# Mutating a helical minibinder against a bacteriocin immunity protein

A tyrosine, with a methionine and an isoleucine close by, is the landmark of this site on the bacteriocin immunity protein from Schleiferilactobacillus harbinensis. Its ring offers a partner both a flat surface and a hydroxyl for hydrogen bonding. The site is mostly helical, and an 88-residue minibinder meets it chiefly through its own first two helices.

Target sequence, possibly one domain of the protein: MERKELIDLLKQMQFNQPNEKSMIDESIAALTAGNNVHQVLMNLGLQLNKLAVSRKISPEGLKLYMRLIKANQPTRSEAFGLSTLSWFPK

Starting binder: DDEVEWIVMILRPIGQERRQIVDSPLDPESAIEKLERLLEPVEELRDQAERRGIKDPRLYRRIDIIRRLIRRAIRLLRERAEKEKKKQ

Predicted structure:
């Protein structure tokens, strides 16, 4: 959950695809440099989403993507609003 | 079936990413940029469904709902940014 735990997690995952490895290495470097954790995860999620949609994502990459989304989920209040209020124009 | 299931599986986290961006402490221009990046995969998923000949109107409705939510968020952020400029 915290910065160090995320760095350790990303380092333990094995990514053989060059594009995924590059994304992960960049994310590790940003976390190590002290960049905002939420923003780093948001950018990584956007990158992994593009790979998932294009069907170029590895099984490991997809697993990471789904874990990142779970870790960054809004609270119950926010999720409730997403399902009822935020889905309608007004 | 497998294609529909995969599209639905990817639409859910796209919706969560929209919420994360909207709820983040980003300046409006940065948030808009990220939301515009998020529209690209939504359009690609729609194109994939059409290329595969999927006819289930509920799938296209789900895609359209997510697209409208993202566009609405962009509109509201643009309106906020314009009001802030008038104050300055």
């Amino acid at each position: 959950m915290e910065r160090k735990e995320l760095i350790d997690l990303l380092k333990q995952m094995q990514f053989n695809q060059p594009n995924e490895k590059s994304m992960i290495d960049e994310s590790i470097a940003a976390l190590t440099a002290g960049n905002n954790v939420h923003q780093v995860l948001m950018n990584l999620g956007l990158q992994l989403n593009k790979l998932a949609v294009s069907r170029k994502i590895s099984p490991e990459g997809l697993k990471l993507y789904m874990r990142l989304i779970k870790a960054n989920q809004p609270t119950r209040s926010e999720a409730f609003g997403l399902s009822t209020l935020s889905w309608f124009p007004k | 079936d497998d294609e529909v299931e995969w599209i639905v599986m990817i639409l859910r986290p796209i919706g969560q990413e929209r919420r994360q961006i909207v709820d983040s402490p980003l300046d409006p221009e940065s948030a808009i940029e990220k939301l515009e990046r998020l529209l690209e995969p939504v359009e690609e998923l729609r194109d994939q469904a059409e290329r595969r000949g999927i006819k289930d109107p509920r799938l296209y409705r789900r895609i359209d709902i997510i697209r409208r939510l993202i566009r609405r968020a962009i509109r509201l952020l643009r309106e906020r940014a314009e009001k802030e400029k008038k104050k300055q």

All the structures here, and every gain, loss or tie, are computed estimates rather than measurements. Each mutant is made from the best design so far, the baseline, and compared with it. Mutations are always in the binder.

## 1. Glu17Asp and Glu40Lys

With Glu17Asp in helix 1 and Glu40Lys in helix 2, the mutant ranks lower. In the baseline, Glu17 hydrogen-bonds to that landmark tyrosine, the target's Tyr65, and packs against it and Ile69. Glu40 forms a salt bridge with the target's Lys50. Aspartate shortens the reach and lysine reverses the charge, so either could be responsible. The mutant cannot be placed reliably on the target and is set aside.

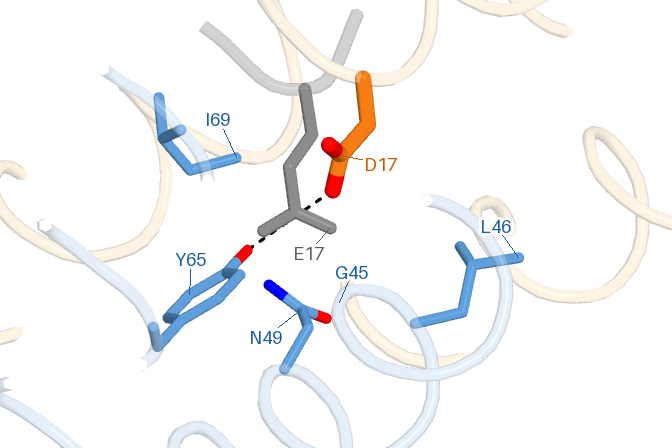
Glu17Asp near the target's Tyr65 and Ile69, with the old side chain gray, the new one orange and target residues blue. In every panel, a dashed line is a polar contact in that particular model; the text counts only contacts that most of the models share.

## 2. Arg37Lys and Pro41Arg

Pairing Arg37Lys with Pro41Arg, both in helix 2, gives a mutant that ranks far worse. Arg37 lies against the target's Leu46, near the like charge of Lys50, while Pro41 rests on Asn49 and Val53. A bulky arginine at 41 might crowd this surface and add repulsion from Lys50. However, the mutant's binding mode is unresolved, and the two mutations cannot be separated.

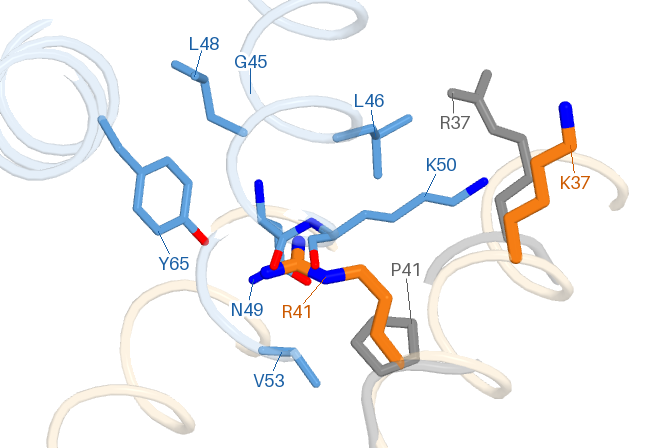
Pro41Arg and Arg37Lys laid onto the baseline pose, beside the target's Leu46, Asn49, Lys50 and Val53.

## 3. Gln48Thr

The predicted effect of Gln48Thr, further along helix 2, is strongly negative. Gln48 hydrogen-bonds to the backbone of the target's Val53, and with threonine no dependable complex emerges. The shorter side chain may not span that gap, and its branching is also less favorable in a helix.

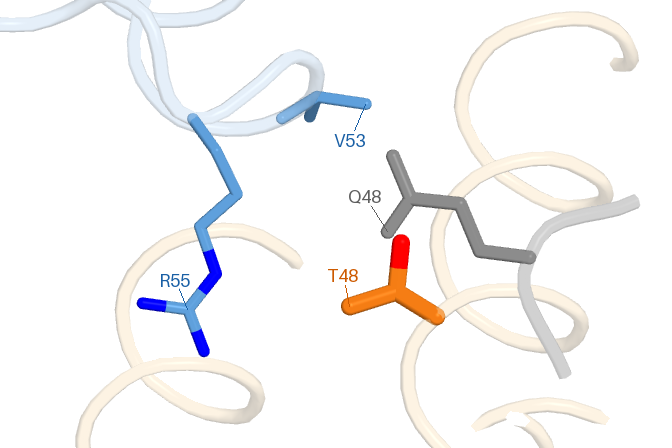
Gln48Thr with the target's Val53 and Arg55.

## 4. Arg19Lys

Arg19Lys, in helix 1, is far inferior by the score. Arg19 hydrogen-bonds to the backbone of the target's Glu78. Lysine keeps the charge, yet the binder's placement becomes uncertain, which suggests that the reach or bonding geometry of the guanidinium matters in this baseline.

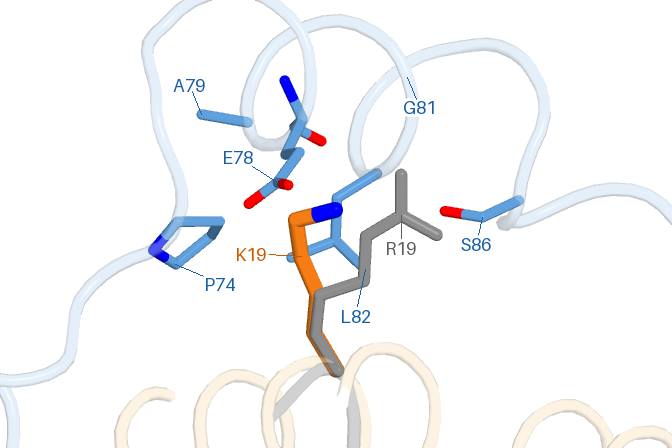
Arg19Lys laid onto the baseline pose, near the target's Pro74, Glu78 and Leu82.

## 5. Ile10Ser and Arg72Trp

The combination of Ile10Ser in helix 1 and Arg72Trp in helix 3 ranks much lower. Ile10 only grazes the target's Asn49, Ala52, Val53 and Leu62, while Arg72 hydrogen-bonds to the backbone of the target's Pro89. Serine removes nonpolar bulk beside a largely hydrophobic patch, and tryptophan is a poor mimic of arginine. With no trustworthy model of the complex, either explanation remains open.

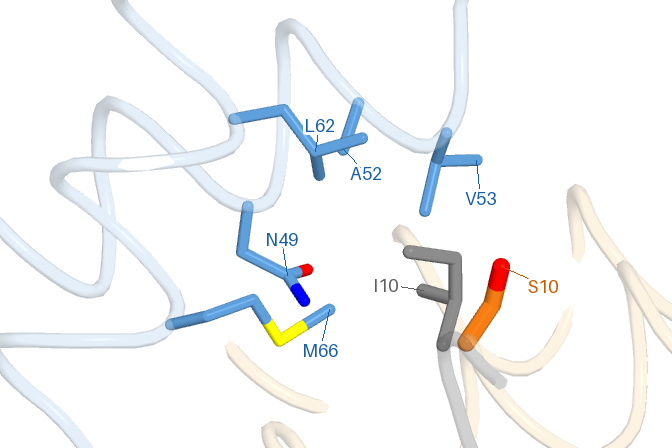
Ile10Ser laid onto the baseline pose, facing the target's Ala52, Val53 and Leu62.

## 6. Lys34Leu and Ala49Val

Lys34Leu and Ala49Val, both in helix 2, together yield a mutant predicted to bind more tightly. Lys34 packs on the target's Met42 and Leu46 and hydrogen-bonds to Asn43. Leucine gives up the bond but keeps the packing, plausibly suiting these greasy neighbors better than a charged residue. Position 49 makes no lasting target contact either way, though valine could act indirectly, so the credit is shared.

Elsewhere, the binder's Trp6 gains a hydrogen bond to the backbone of the target's Ala52, Ile10 settles against that alanine, and Leu26 leaves the target's Met42. Both mutations enter the baseline.

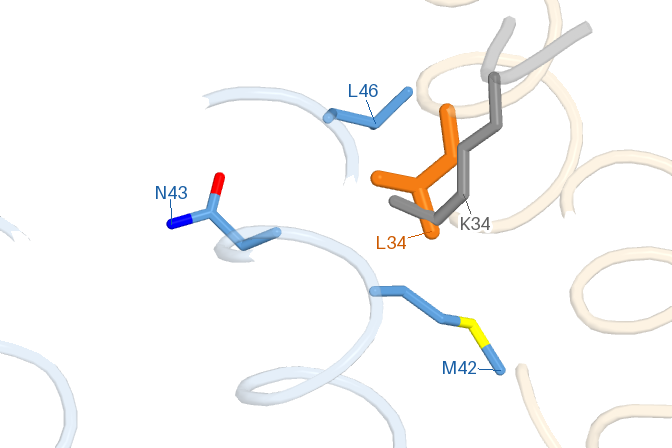
Lys34Leu beside the target's Met42, Asn43 and Leu46.

## 7. Pro25Gln and Gln48Ile

The mutant carrying Pro25Gln, in the loop after helix 1, and Gln48Ile ranks far lower. Pro25 sits against the target's His38, and Gln48 now hydrogen-bonds to Arg55 as well as the Val53 backbone. Isoleucine's side chain can make neither bond, and losing proline may loosen the loop. Both are guesses, since the mutant finds no convincing position on the target.

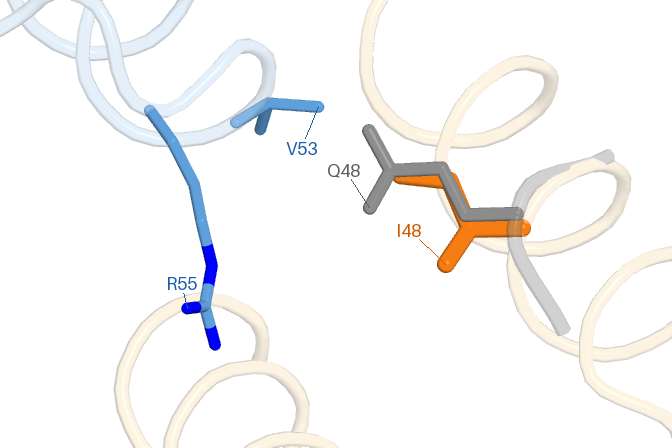
Gln48Ile next to the target's Val53 and Arg55.

## 8. Leu45Met

On its own, Leu45Met in helix 2 is predicted to bind much more weakly. Leu45 packs on the target's Val53, and methionine, though more flexible, should be able to do likewise. Yet the complex is no longer modelled with confidence, and the contacts do not explain why.

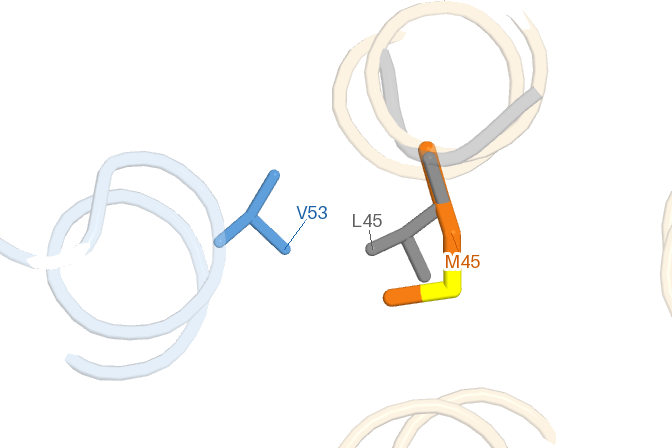
Leu45Met laid onto the baseline pose, opposite the target's Val53.

## 9. Trp6Glu and Arg61Leu

For Trp6Glu in helix 1 with Arg61Leu in helix 3, the predicted effect is sharply negative. Besides bonding to the Ala52 backbone, Trp6 packs against the target's Ala52, Arg55, Ile57 and Leu62, whereas Arg61 has no persistent target contact. Glutamate cannot supply that broad nonpolar surface, making it the likelier cause, although it is not tested alone and the mutant's pose is unreliable.

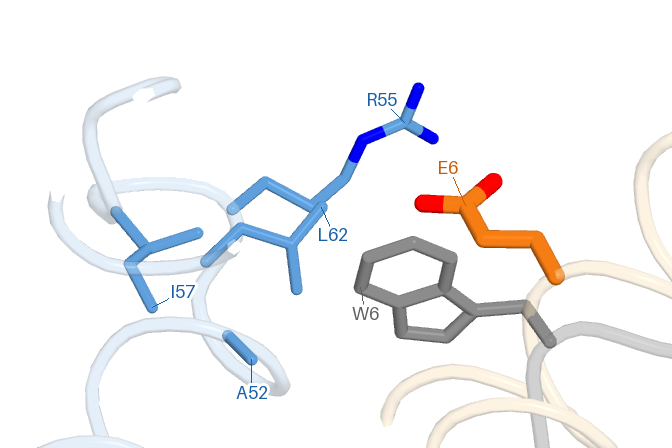
Trp6Glu among the target's Ala52, Arg55, Ile57 and Leu62.

## 10. Ile10Arg and Gln48Glu

Introducing Ile10Arg and Gln48Glu leaves the design far inferior by the score. Arginine puts a long, charged group where Ile10 packs on the target's Ala52. Glutamate might pair with the target's Arg55, but it lacks the amide donor that Gln48 presumably offers the Val53 backbone. No well-defined complex is available to distinguish these effects.

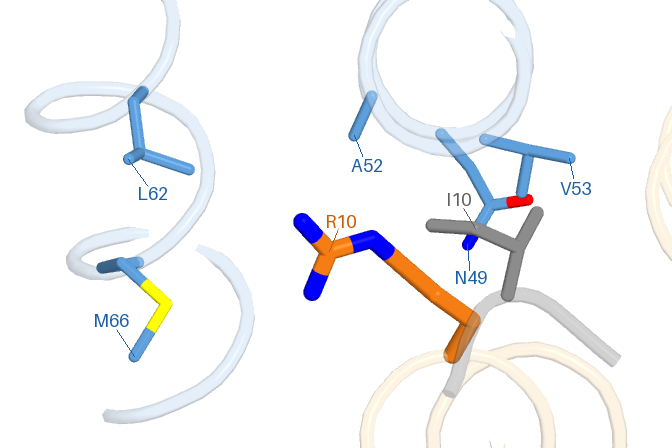
Ile10Arg facing the target's Ala52, Val53, Leu62 and Met66.

## 11. Ile10Arg and Gln48Arg

Ile10Arg, this time with Gln48Arg, ranks much worse. Ile10's packing on the target's Ala52 and Gln48's bonds to Val53 and Arg55 are again at stake, and the docking is again uncertain. Since both charges at 48 fare poorly, the shared Ile10Arg is a suspect, but position 48 has already proved sensitive alone.

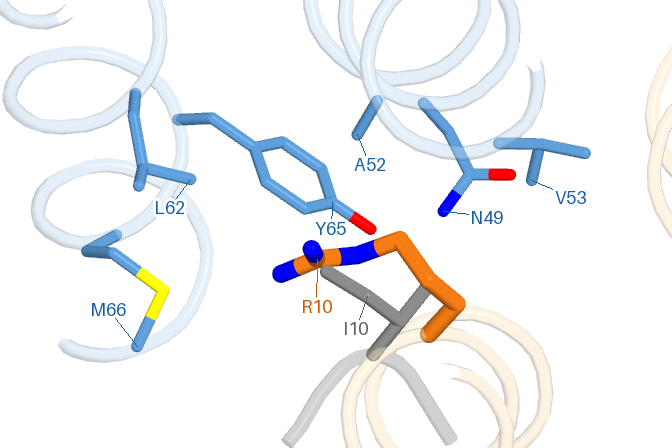
Ile10Arg with the target's Ala52, Val53, Leu62 and Tyr65.

## 12. Gln20Asn

Gln20Asn, late in helix 1, ranks far higher. In the baseline, Gln20 simply packs on the target's Asn72. Asparagine keeps that contact, adds packing on Gln73 and hydrogen-bonds to the backbone of Ile69. The binder's Leu26 also comes to rest on the target's His38. Removing a methylene seems to put the amide at a better distance from the end of this target helix. The mutant becomes the baseline.

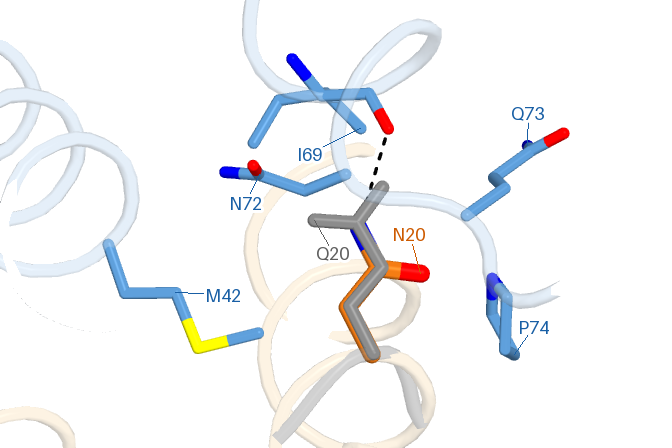
Gln20Asn near the target's Ile69, Asn72 and Gln73, with the old binder laid onto the new pose.

## 13. Pro41Asn

Pro41Asn is superior by the score. Where proline only packs on the target's Asn49, asparagine hydrogen-bonds to it and to the Leu46 backbone, and packs on Lys50. A small, neutral polar group appears to suit this spot, and removing proline may also relieve helix 2.

The gain comes despite losing the binder's Glu3 salt bridge to Arg55, Ile14's packing on Asn49 and Gln48's bond to the Val53 backbone. That last bond is evidently dispensable here. Asn41 is carried forward.

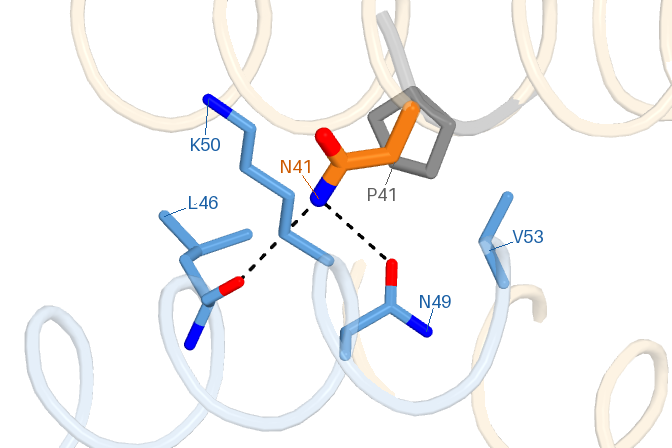
Pro41Asn beside the target's Leu46, Asn49 and Lys50.

## 14. Glu17Gln and Leu45Met

With Glu17Gln and Leu45Met, the ranking is essentially unchanged. Gln17 preserves glutamate's contacts with the target's Tyr65 and Ile69, adds a hydrogen bond to the Gly45 backbone and packs on Asn49. Met45 lies on Val53 as leucine does. Meanwhile the binder's Trp6 stops packing on Ala52, Glu44 leaves Val53, and Arg52 is no longer close to the like charge of the target's Arg55.

These shifts may cancel, and the baseline stays. Methionine at 45 is tolerated here, so its earlier penalty seems to depend on context.

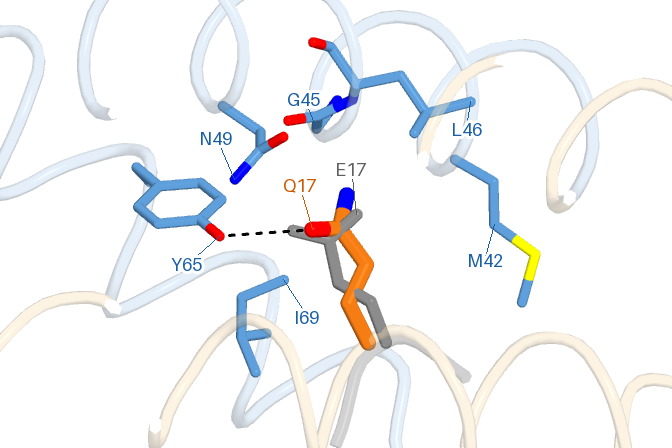
Glu17Gln with the target's Gly45, Asn49, Tyr65 and Ile69.

## 15. Asn41Gln

The predicted effect of Asn41Gln is about neutral. Glutamine packs on the target's Asn49 and Lys50 but loses asparagine's hydrogen bonds. Possibly in compensation, the binder's Glu3 regains its salt bridge to Arg55, and Gln48 bonds to Arg55 and the Val53 backbone. Asn41 is retained, though its advantage over proline need not rest on its particular bonds.

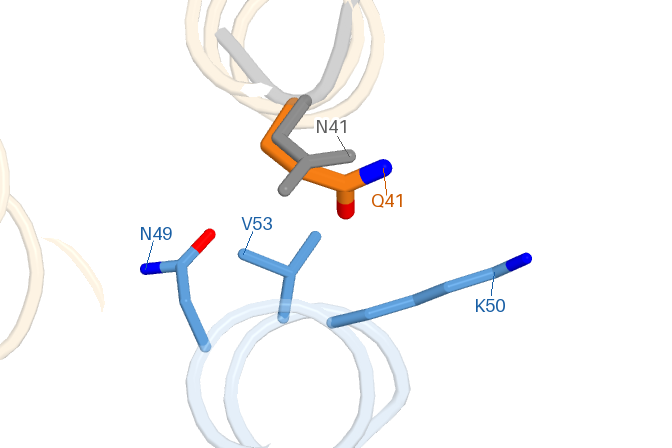
Asn41Gln near the target's Asn49, Lys50 and Val53, with the old binder laid onto the new pose.

## 16. Gln16Met and Leu45Met

Gln16Met in helix 1, combined with Leu45Met, ranks about level with the baseline. Met16 keeps glutamine's packing on the target's Ile69 but not on Gln73, and Met45 again meets Val53. The binder's Asp2 gains a salt bridge to Arg55 and Gln48 touches Ser54, while Trp6 and Ile10 lose packing on Ala52 and Glu44 loses it on Val53. This looks like an even trade, and neither mutation is kept.

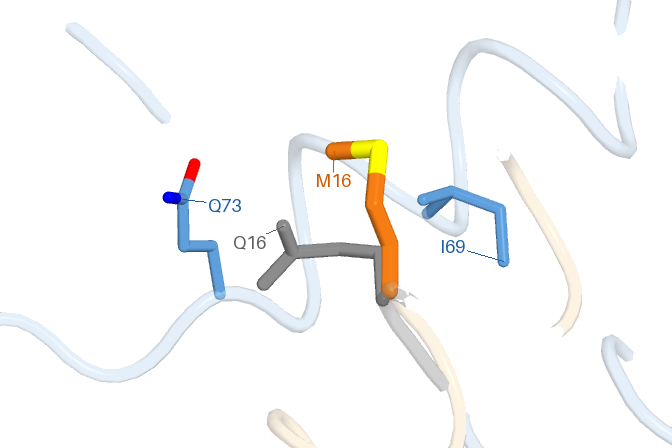
Gln16Met beside the target's Ile69 and Gln73.

## 17. Trp6Gln and Pro25Thr

Together, Trp6Gln and Pro25Thr are predicted to bind far more weakly. Gln6 hydrogen-bonds to the target's Arg55, but tryptophan's bond to Ala52 and its packing on Ala52, Arg55, Ile57 and Leu62 all disappear. Thr25 only brushes the target's His38, where proline packs, and the binder's Ile10 slips off Ala52. Losing the indole is probably the larger cost, though the loop mutation may contribute.

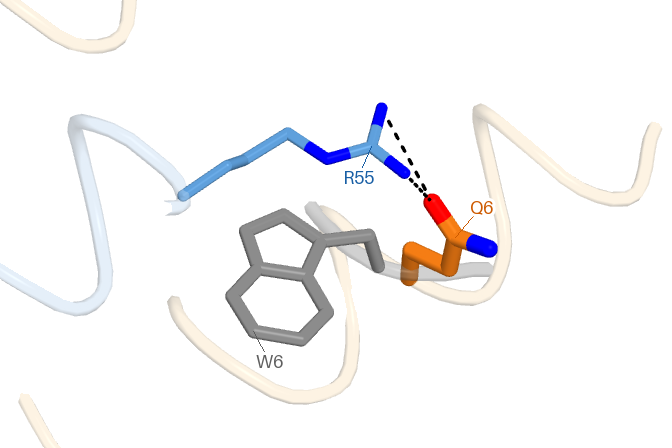
Trp6Gln next to the target's Arg55, with the old binder laid onto the new pose.

## The resulting design

The best design overall is mutant 13, carrying Gln20Asn, Lys34Leu, Pro41Asn and Ala49Val. It ranks far higher than the start, and its interface is confidently predicted.

Final binder: DDEVEWIVMILRPIGQERRNIVDSPLDPESAIELLERLLENVEELRDQVERRGIKDPRLYRRIDIIRRLIRRAIRLLRERAEKEKKKQ

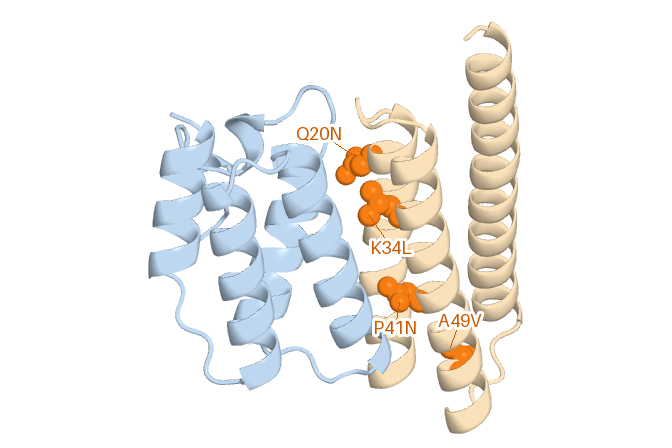
The whole final complex, with the target pale blue, the binder pale orange and the side chains that differ from the start as orange spheres.

## What this target wants

The predictions favor nonpolar packing at both ends of the site. At one end, the binder's Trp6 covers the target's Ala52, Arg55, Ile57 and Leu62, with Ile10 and Leu45 nearby on Val53. At the other, Leu34 and Leu38 cover the target's Leu46, Leu34 also meets Met42, and the loop's Pro25 and Leu26 rest on His38.

For the polar contacts, they favor side chains of suitable length. The clearest case is asparagine at binder position 20, bonding to the target's Ile69 backbone. Position 41 takes either asparagine or glutamine beside the target's Asn49 and Lys50. Glutamate, or apparently glutamine, at 17 reaches the target's Tyr65, against which the binder's Pro13 also packs.

The predictions disfavor polar or charged replacements at 6 and 10, loss of Pro25, and arginine at 41, although all this evidence comes from double mutants. They also argue for keeping Arg19 and Gln48, whose replacements rank far lower in earlier baselines, even though neither is among the final design's main contacts. Extra hydrogen bonds alone do not ensure a higher rank, so the computed results favor adding them where the surrounding packing survives.